Substitutions in a nanobody designed against a Clostridium DUF6483 family protein

The target is a DUF6483 family protein from Clostridium, and the sequence used may represent a single domain of it. The site is a largely helical surface, rich in acidic side chains, with an adjoining loop.

Target sequence: MLKSNNDSKVKININSNGNDAFKILFTKLVFYKDYNKAEDMLFKELEENKSEEIYDIGLEFYESLKKIDEEELLKSDFSLEEVLRGIEDLKRIMNSEI

Starting nanobody sequence: EVQLVESGGGLVEAGGSLRLSCVASGLTSDIASMAWFRQVPGQEREFVSHIRWYVGKEYYADSVKGRFTISRDNAKNAMYLQMNELKPDDTAVYYCAATTSSKSGLREPSDFDFWGQGTQVTVSS

Predicted structure:
């Protein structure tokens, strides 16, 4: 598992054995700052396998991105607006009865 | 292989509404985004709107913002474009497009890998 604190302010805790395949792939995408692909993978996983652990990983991902300068986010084809929309979308999923 | 089929085009008076549909089939699980483009003969294809397939984020050209709404139905593998307050300048062939690329700035035809055959929208004054 790759870990980088010098190129990214996004931190993913991977101490749980559940959802291991998702966590490995998601962490890789975040490490390489491929945030749009990470976001797409996150929502695809939640649609297929709704899980509190995956939701918590998603929240941690977005909260960490809020701390990154918008200029740096833009270099990765992302933005603060997209971070805030992502958090709202996650909350909507968790409030869903389906 | 991904196949895209548009429908819902037609003739409508200015101020009217139309709803376009695009149904995707084949290896659709890798699609990251779908989009609508439009083309007037003799001009390049113009970006209209795109939607991130799983996250559901929507993006619009300035010329259609507030009048057009893109949406998706993952259960039907379908994307829609609700076009309201139509103007003669909206007259064009509308194309459905799809890509496996996960980017928010997908606005060029070269950004998209798969294309439908197009559906004609004609807005009369």
């Amino acid at each position: 598992m790759l870990k980088s604190n010098n190129d990214s302010k996004v931190k993913i805790n991977i101490n749980s054995n559940g959802n291991d395949a998702f966590k490995i792939l998601f962490t890789k995408l975040v490490f390489y700052k491929d945030y749009n692909k990470a976001e797409d993978m996150l929502f695809k996983e939640l649609e297929e396998n709704k899980s509190e652990e995956i939701y918590d990983i998603g929240l941690e991902f977005y909260e960490s991105l809020k701390k990154i300068d918008e200029e740096e986010l833009l270099k990765s084809d992302f933005s603060l607006e997209e971070v805030l929309r992502g958090i709202e979308d996650l909350k909507r999923i968790m409030n869903s009865e389906i | 292989e991904v196949q895209l089929v548009e429908s819902g085009g037609g003739l409508v008076e200015a101020g009217g509404s139309l709803r376009l549909s695009c149904v995707a089939s084949g290896l659709t699980s890798d699609i990251a985004s779908m989009a609508w483009f439009r083309q007037v003969p003799g001009q390049e294809r113009e970006f209209v709107s795109h939607i991130r397939w799983y996250v559901g984020k929507e993006y619009y050209a300035d010329s259609v913002k507030g009048r057009f709404t893109i949406s998706r139905d993952n259960a039907k593998n379908a994307m829609y474009l609700q076009m309201n307050e139509l103007k003669p300048d909206d007259t064009a062939v509308y194309y459905c497009a799809a890509t496996t690329s996960s980017k928010s700035g997908l606005r060029e035809p070269s950004d998209f890998d798969f294309w439908g055959q197009g559906t004609q929208v004609t807005v009369s004054s």

Residues are numbered sequentially along each chain, not by an antibody scheme. The 125-residue nanobody initially meets the target mainly through its CDR2 and CDR3 loops. All structures and effects on binding described here are computed rather than measured. Each variant is made from, and compared with, the best design so far, called the incumbent.

1. S29N alters a CDR1 serine whose backbone hydrogen-bonds to target K44. Predicted binding is essentially unchanged, and the starting design remains the incumbent. N29 keeps the same bond, which plausibly depends little on the side chain. A new salt bridge between binder K57 and target E82 brings no evident benefit.

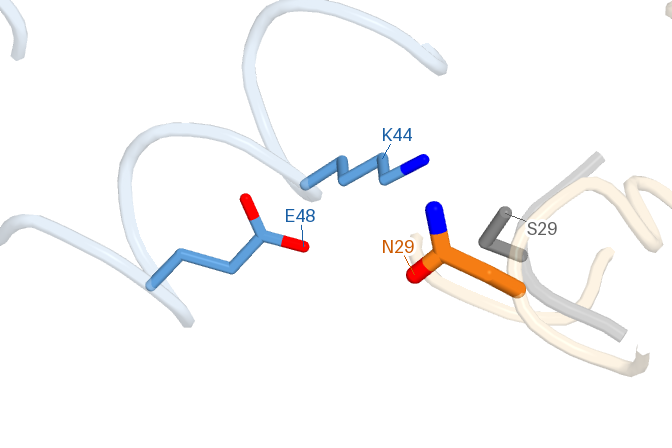
S29N is shown with target K44 and E48, with the old side chain in gray, the new one in orange and target residues in blue. These views use one predicted model apiece and draw its polar contacts as dashes; some don't hold up in repeat predictions, and the text doesn't count them.

2. R52G/K103N changes both CDR2 and CDR3. Binder R52 forms salt bridges with target E39 and D40 and both hydrogen-bonds to and rests against target N36, whereas binder K103 only grazes target N36 and D77. The pair is predicted to destabilize the complex greatly and is discarded. The nanobody can no longer be placed with confidence. Loss of the arginine's polar network is the likelier cause, although the two substitutions are not separated.

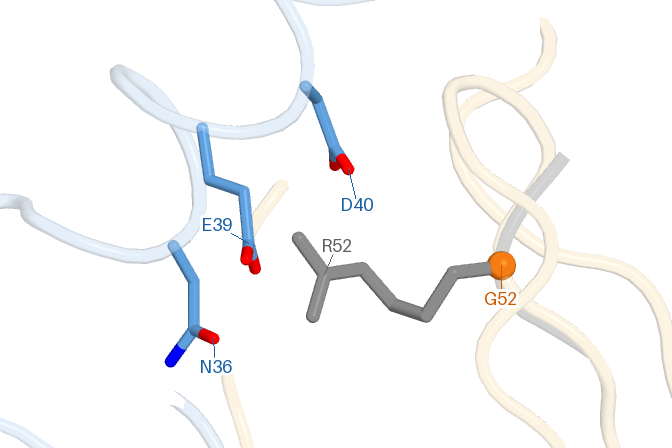
R52G is shown with target N36, E39 and D40, with the variant laid onto the earlier design's pose.

3. S29Y puts an aromatic ring on the CDR1 residue that bonds through its backbone to target K44. The variant is about level with the incumbent by the score and is not kept. Y29 retains the bond and also lies against K44. Since serine, asparagine and tyrosine fare alike, this side chain appears to contribute little.

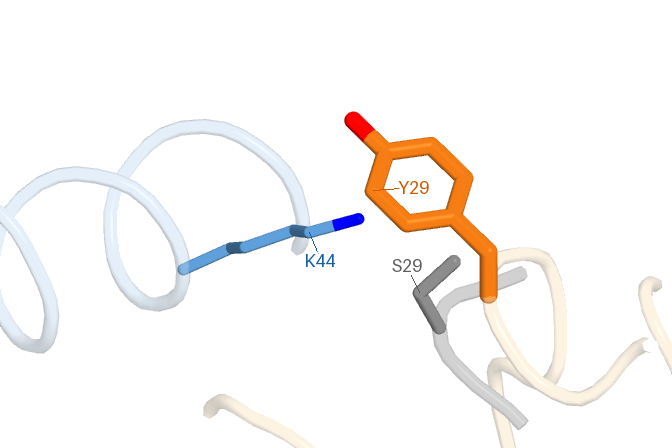
S29Y is shown beside target K44.

4. Y54I/E58Y replaces two CDR2 residues: Y54, which lies against target F43 and K44, and E58, which has only marginal contact with target R85. Predicted binding is reduced, and the incumbent stands. No reliable pose emerges. A short, branched isoleucine may cover the helix less well than a flat ring, but E58Y could also be responsible.

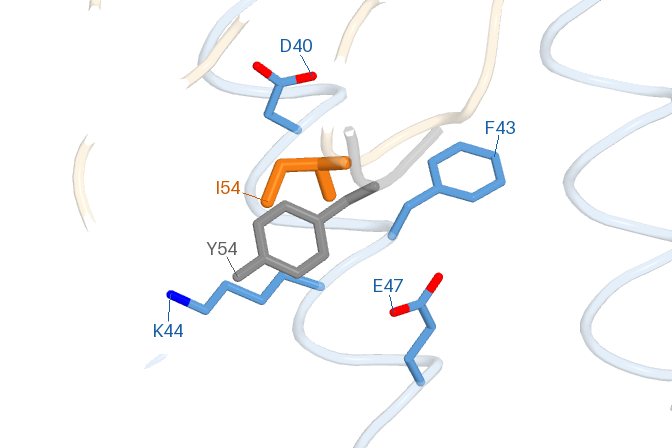
Y54I is shown with target D40, F43, K44 and E47.

5. V55P substitutes a CDR2 valine that sits against target E39 and F43. The change is expected to hurt and is dropped. P55 touches F43 but not E39. Binder K57 loses its hydrogen bond to the backbone of target E82 and lies near the like charge of target R85, although binder R72 gains a salt bridge with target E47. Proline's constrained backbone may shift the loop unfavorably.

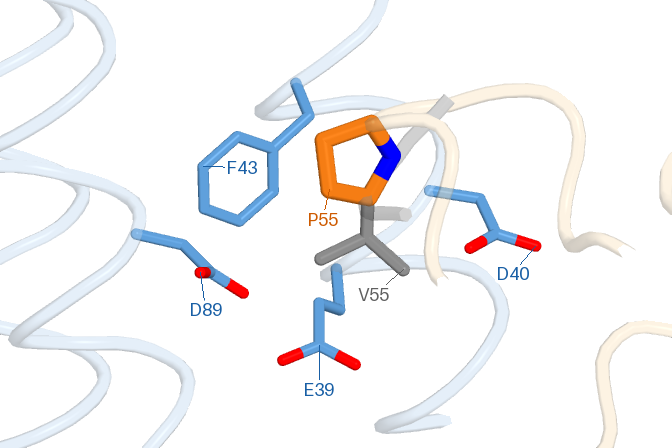
V55P is shown with target E39, D40, F43 and D89.

6. K103E reverses the charge of a CDR3 residue that only brushes target N36 and D77. Predicted binding is improved, making this variant the incumbent. E103 has just a glancing contact with D77, while R72 in the binder framework gains a salt bridge with target E47. The local contacts do not explain the gain, and that bridge also appears in the inferior V55P variant.

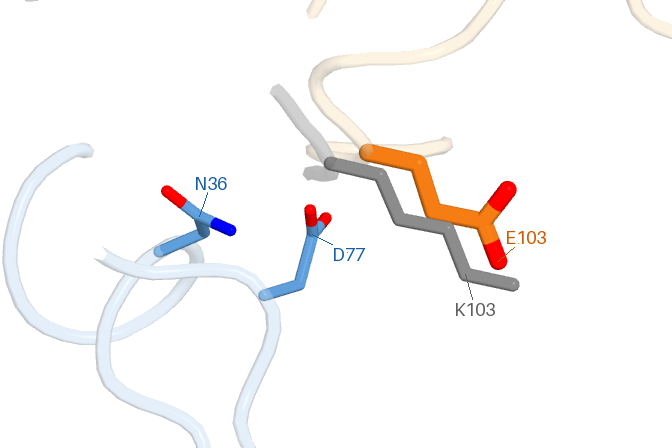
K103E is shown near target N36 and D77.

7. R52Q exchanges the CDR2 arginine for a neutral amide. In the incumbent, R52 engages target N36 and forms salt bridges with target E39, D40 and now E82. The variant is far inferior by the score and is rejected. Its placement on the target is uncertain. Glutamine can still hydrogen-bond, so arginine's charge and reach are probably what this acidic cluster requires.

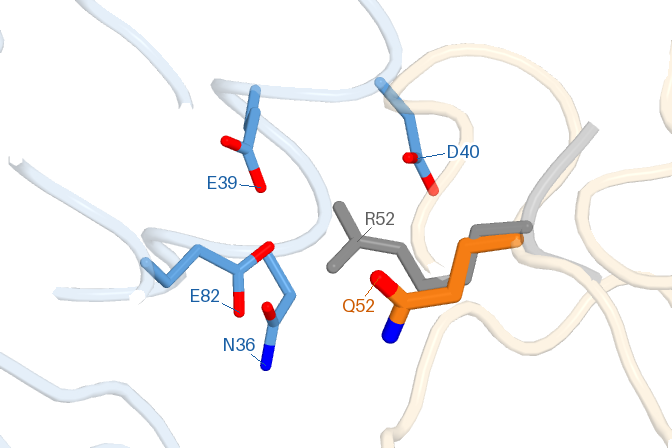
R52Q is shown with target N36, E39, D40 and E82, with the variant superimposed on the earlier design's pose.

8. V55A/K57R alters two nearby CDR2 positions. In the incumbent, V55 contacts target E39, D40 and F43, and K57 rests against target R85. Together the substitutions are predicted to stabilize the complex, and both are carried forward. A55 keeps only the E39 contact, while R57 forms salt bridges with target E39, E82 and D89 and lies against E82 and R85. Its broad guanidinium group may gain enough from these carboxylates to offset the positive charge of R85. The smaller alanine may give it room, but neither substitution is tested alone.

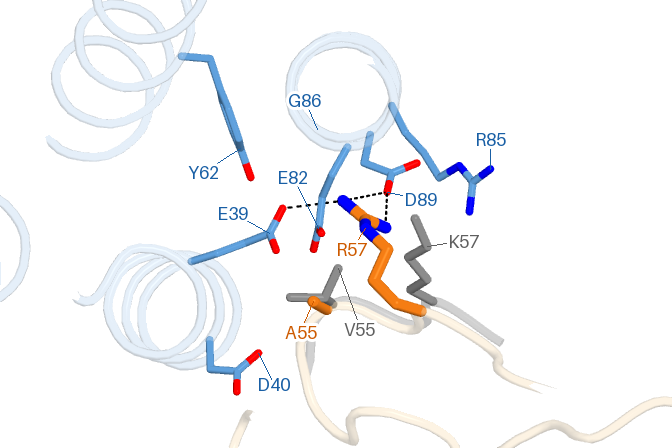
V55A/K57R is shown with target residues including E39, E82, R85 and D89.

9. Y59P replaces a CDR2 tyrosine that scarcely reaches target E82. Predicted binding is sharply reduced, so the tyrosine stays. The variant has no well-defined pose. With so little direct contact to lose, the likely cause is structural: proline lacks a backbone amide hydrogen and may disrupt the strand supporting CDR2.

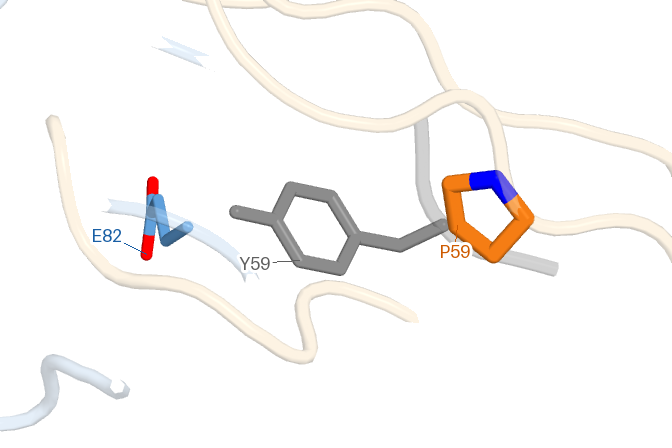
Y59P is shown near target E82.

10. A55Y/S102Q enlarges two small binder residues. A55 touches target E39, while S102 in CDR3 lies against target N36 and K37 and hydrogen-bonds to target D40. This combination is expected to hurt considerably and is set aside. Y55 contacts target E39, F43 and D89, hydrogen-bonding to the last, but Q102 retains only a faint contact with K37. Binder S29, R52 and Y54 also lose contacts with target K44, N36 and D40, respectively. Added bulk may displace the nanobody, though either substitution could be at fault.

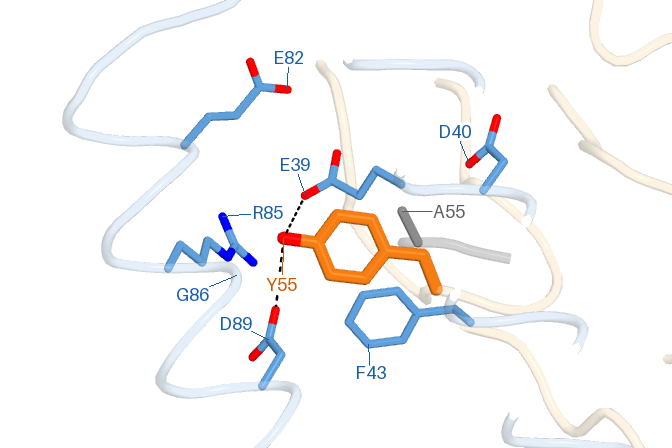
A55Y is shown with target residues including E39, F43 and D89.

11. R52G/Y54W removes the binder side chain that engages target N36, E39, D40 and E82, and enlarges the ring lying on target D40, F43 and K44. By the score the variant is far inferior, and neither substitution is kept. No dependable pose is obtained. Given the result for R52Q, losing the arginine could account for the whole effect, so little can be inferred about tryptophan.

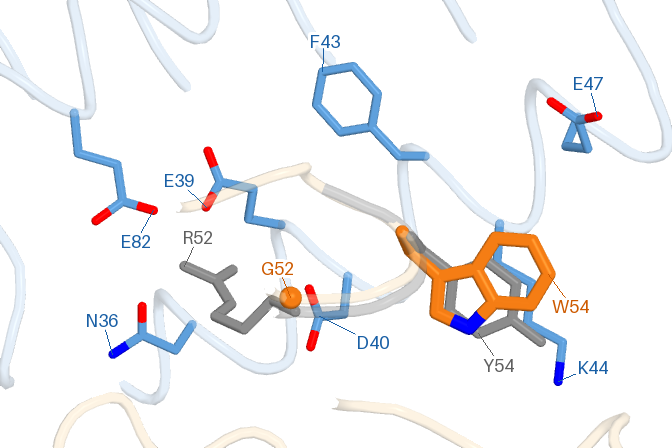
R52G/Y54W is shown with target residues including N36, E39, D40, F43 and K44.

12. Y54Q swaps the ring that covers target D40, F43 and K44 for a flexible polar side chain. It is predicted to destabilize the complex severely, and the incumbent is retained. Q54 still touches D40 and K44 but loses F43. Together with the isoleucine variant, this suggests that the position needs a broad aromatic surface against the helix.

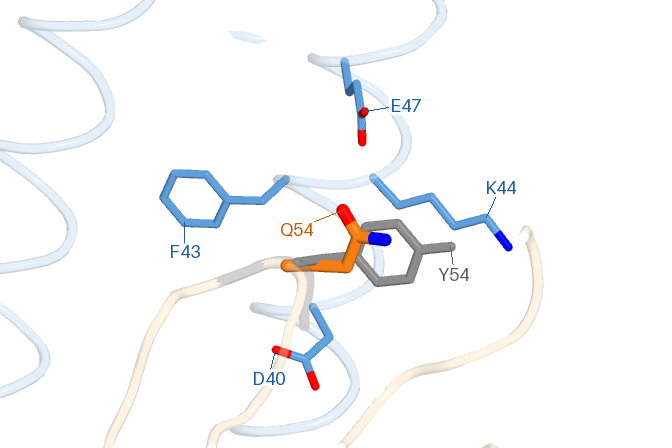
Y54Q is shown with target D40, F43, K44 and E47.

13. E108S removes a negative charge from a CDR3 position with no persistent target contact. Predicted binding is effectively unchanged, and E108 stays. The serine makes no stable contact either. Even against an acidic site, removing a negative charge outside the interface seems to matter little.

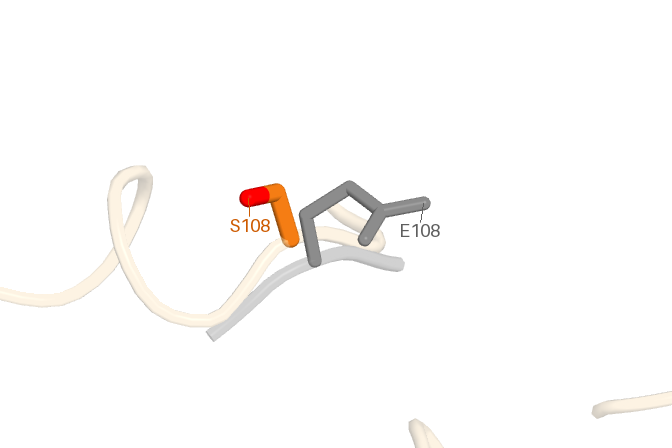
E108S is shown with no target residue close enough to be drawn.

14. R52I/S104N replaces the arginine that engages target N36, E39, D40 and E82, along with a CDR3 serine that hydrogen-bonds to target D77 through both backbone and side chain. The pair is expected to hurt greatly and is not adopted. The binding orientation is unresolved. Isoleucine cannot pair with carboxylates, and the outcome matches the earlier replacements of R52.

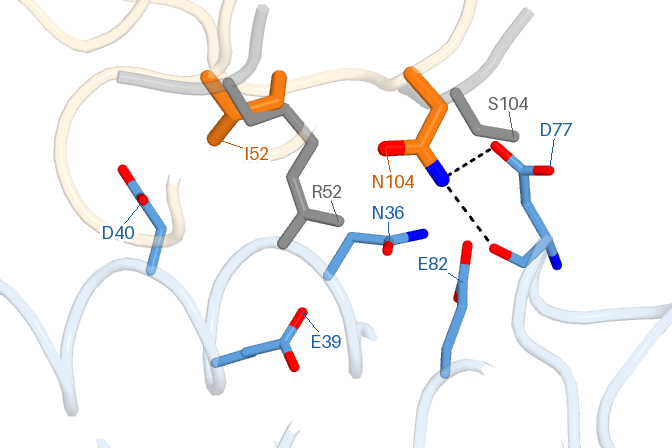
R52I/S104N is shown with target N36, E39, D40, D77 and E82.

15. S104N alone changes the serine bonded to target D77. The variant is superior by the score and becomes the incumbent. N104 keeps the backbone hydrogen bond to D77, bonds to that residue's backbone, lies against it, and adds hydrogen bonds to target N36 and E82. The longer amide, both donor and acceptor, probably reaches more partners than a hydroxyl can. This result also points to R52I as the cause of the loss in variant 14.

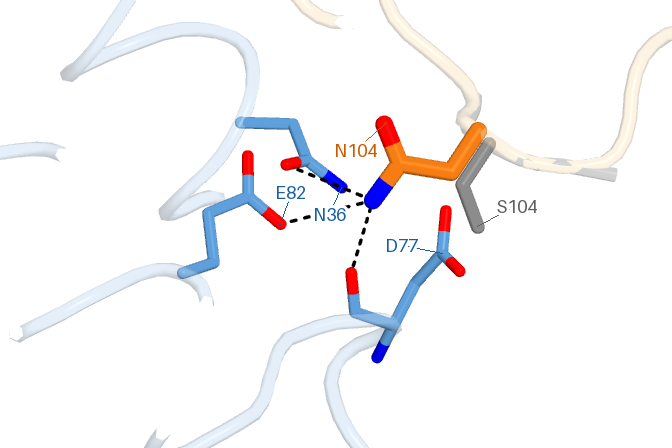
S104N is shown with target N36, D77 and E82.

16. Y54W/S102Y enlarges a residue in each of CDR2 and CDR3. Y54 covers target D40, F43 and K44, while S102 touches target N36 and K37 and hydrogen-bonds to D40. Predicted binding is improved, and both substitutions are kept. W54 lies across target D40, K44 and E47, and Y102 across N36, K37 and D40, with their backbones hydrogen-bonding to D40 and N36, respectively. Binder R52 gains packing against D40, and binder A55 gains contact with F43 and a backbone hydrogen bond to D40. Hydrogen bonds are lost from binder S29 to target K44, binder N74 to target E47, and R52 to the N36 backbone. Wider aromatic coverage plausibly outweighs these losses, although the share of each ring is unknown.

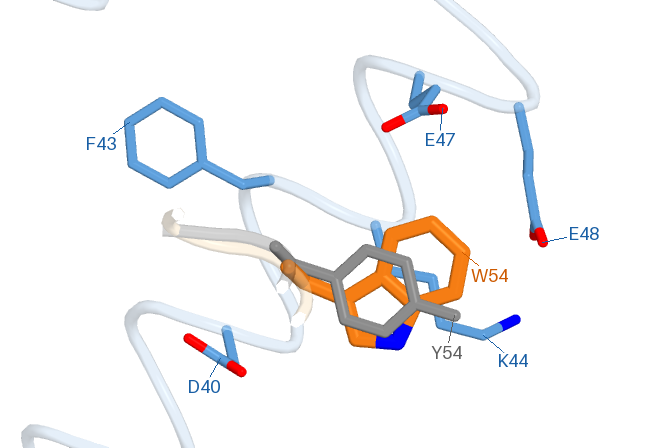
Y54W is shown with target D40, F43, K44, E47 and E48.

The best design overall is variant 16, which carries Y54W/V55A/K57R/S102Y/K103E/S104N. Its predicted binding is greatly improved over the starting design, and its interface is modelled with confidence.

Final nanobody sequence: EVQLVESGGGLVEAGGSLRLSCVASGLTSDIASMAWFRQVPGQEREFVSHIRWWAGREYYADSVKGRFTISRDNAKNAMYLQMNELKPDDTAVYYCAATTSYENGLREPSDFDFWGQGTQVTVSS

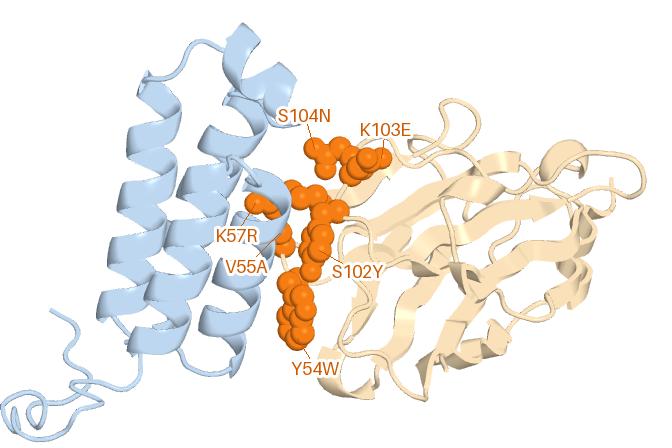
The final complex is shown with the target in pale blue, the binder in pale orange and side chains that differ from the start as orange spheres.

The predictions favor a binder that brings long, positively charged side chains to the target's acidic cluster of E39, D40, E82 and D89. Binder R52 is the clearest requirement, since every variant lacking it has much weaker predicted binding. Arginine at binder position 57, tested together with a small alanine at 55, extends that network. Large aromatic residues at binder positions 54 and 102, favored as a tryptophan and tyrosine pair, cover the helical surface from target N36 to E47. At the edges, binder N104 offers an amide to the loop at target D77, and binder R72 pairs with target E47. Glutamate is preferred to lysine at binder position 103 for reasons that remain unclear, while the substitutions tried at 29 and 108 make little difference.

The predictions argue against an uncharged residue at binder position 52, a non-aromatic residue at 54, proline at 55 or 59, and the A55Y/S102Q combination.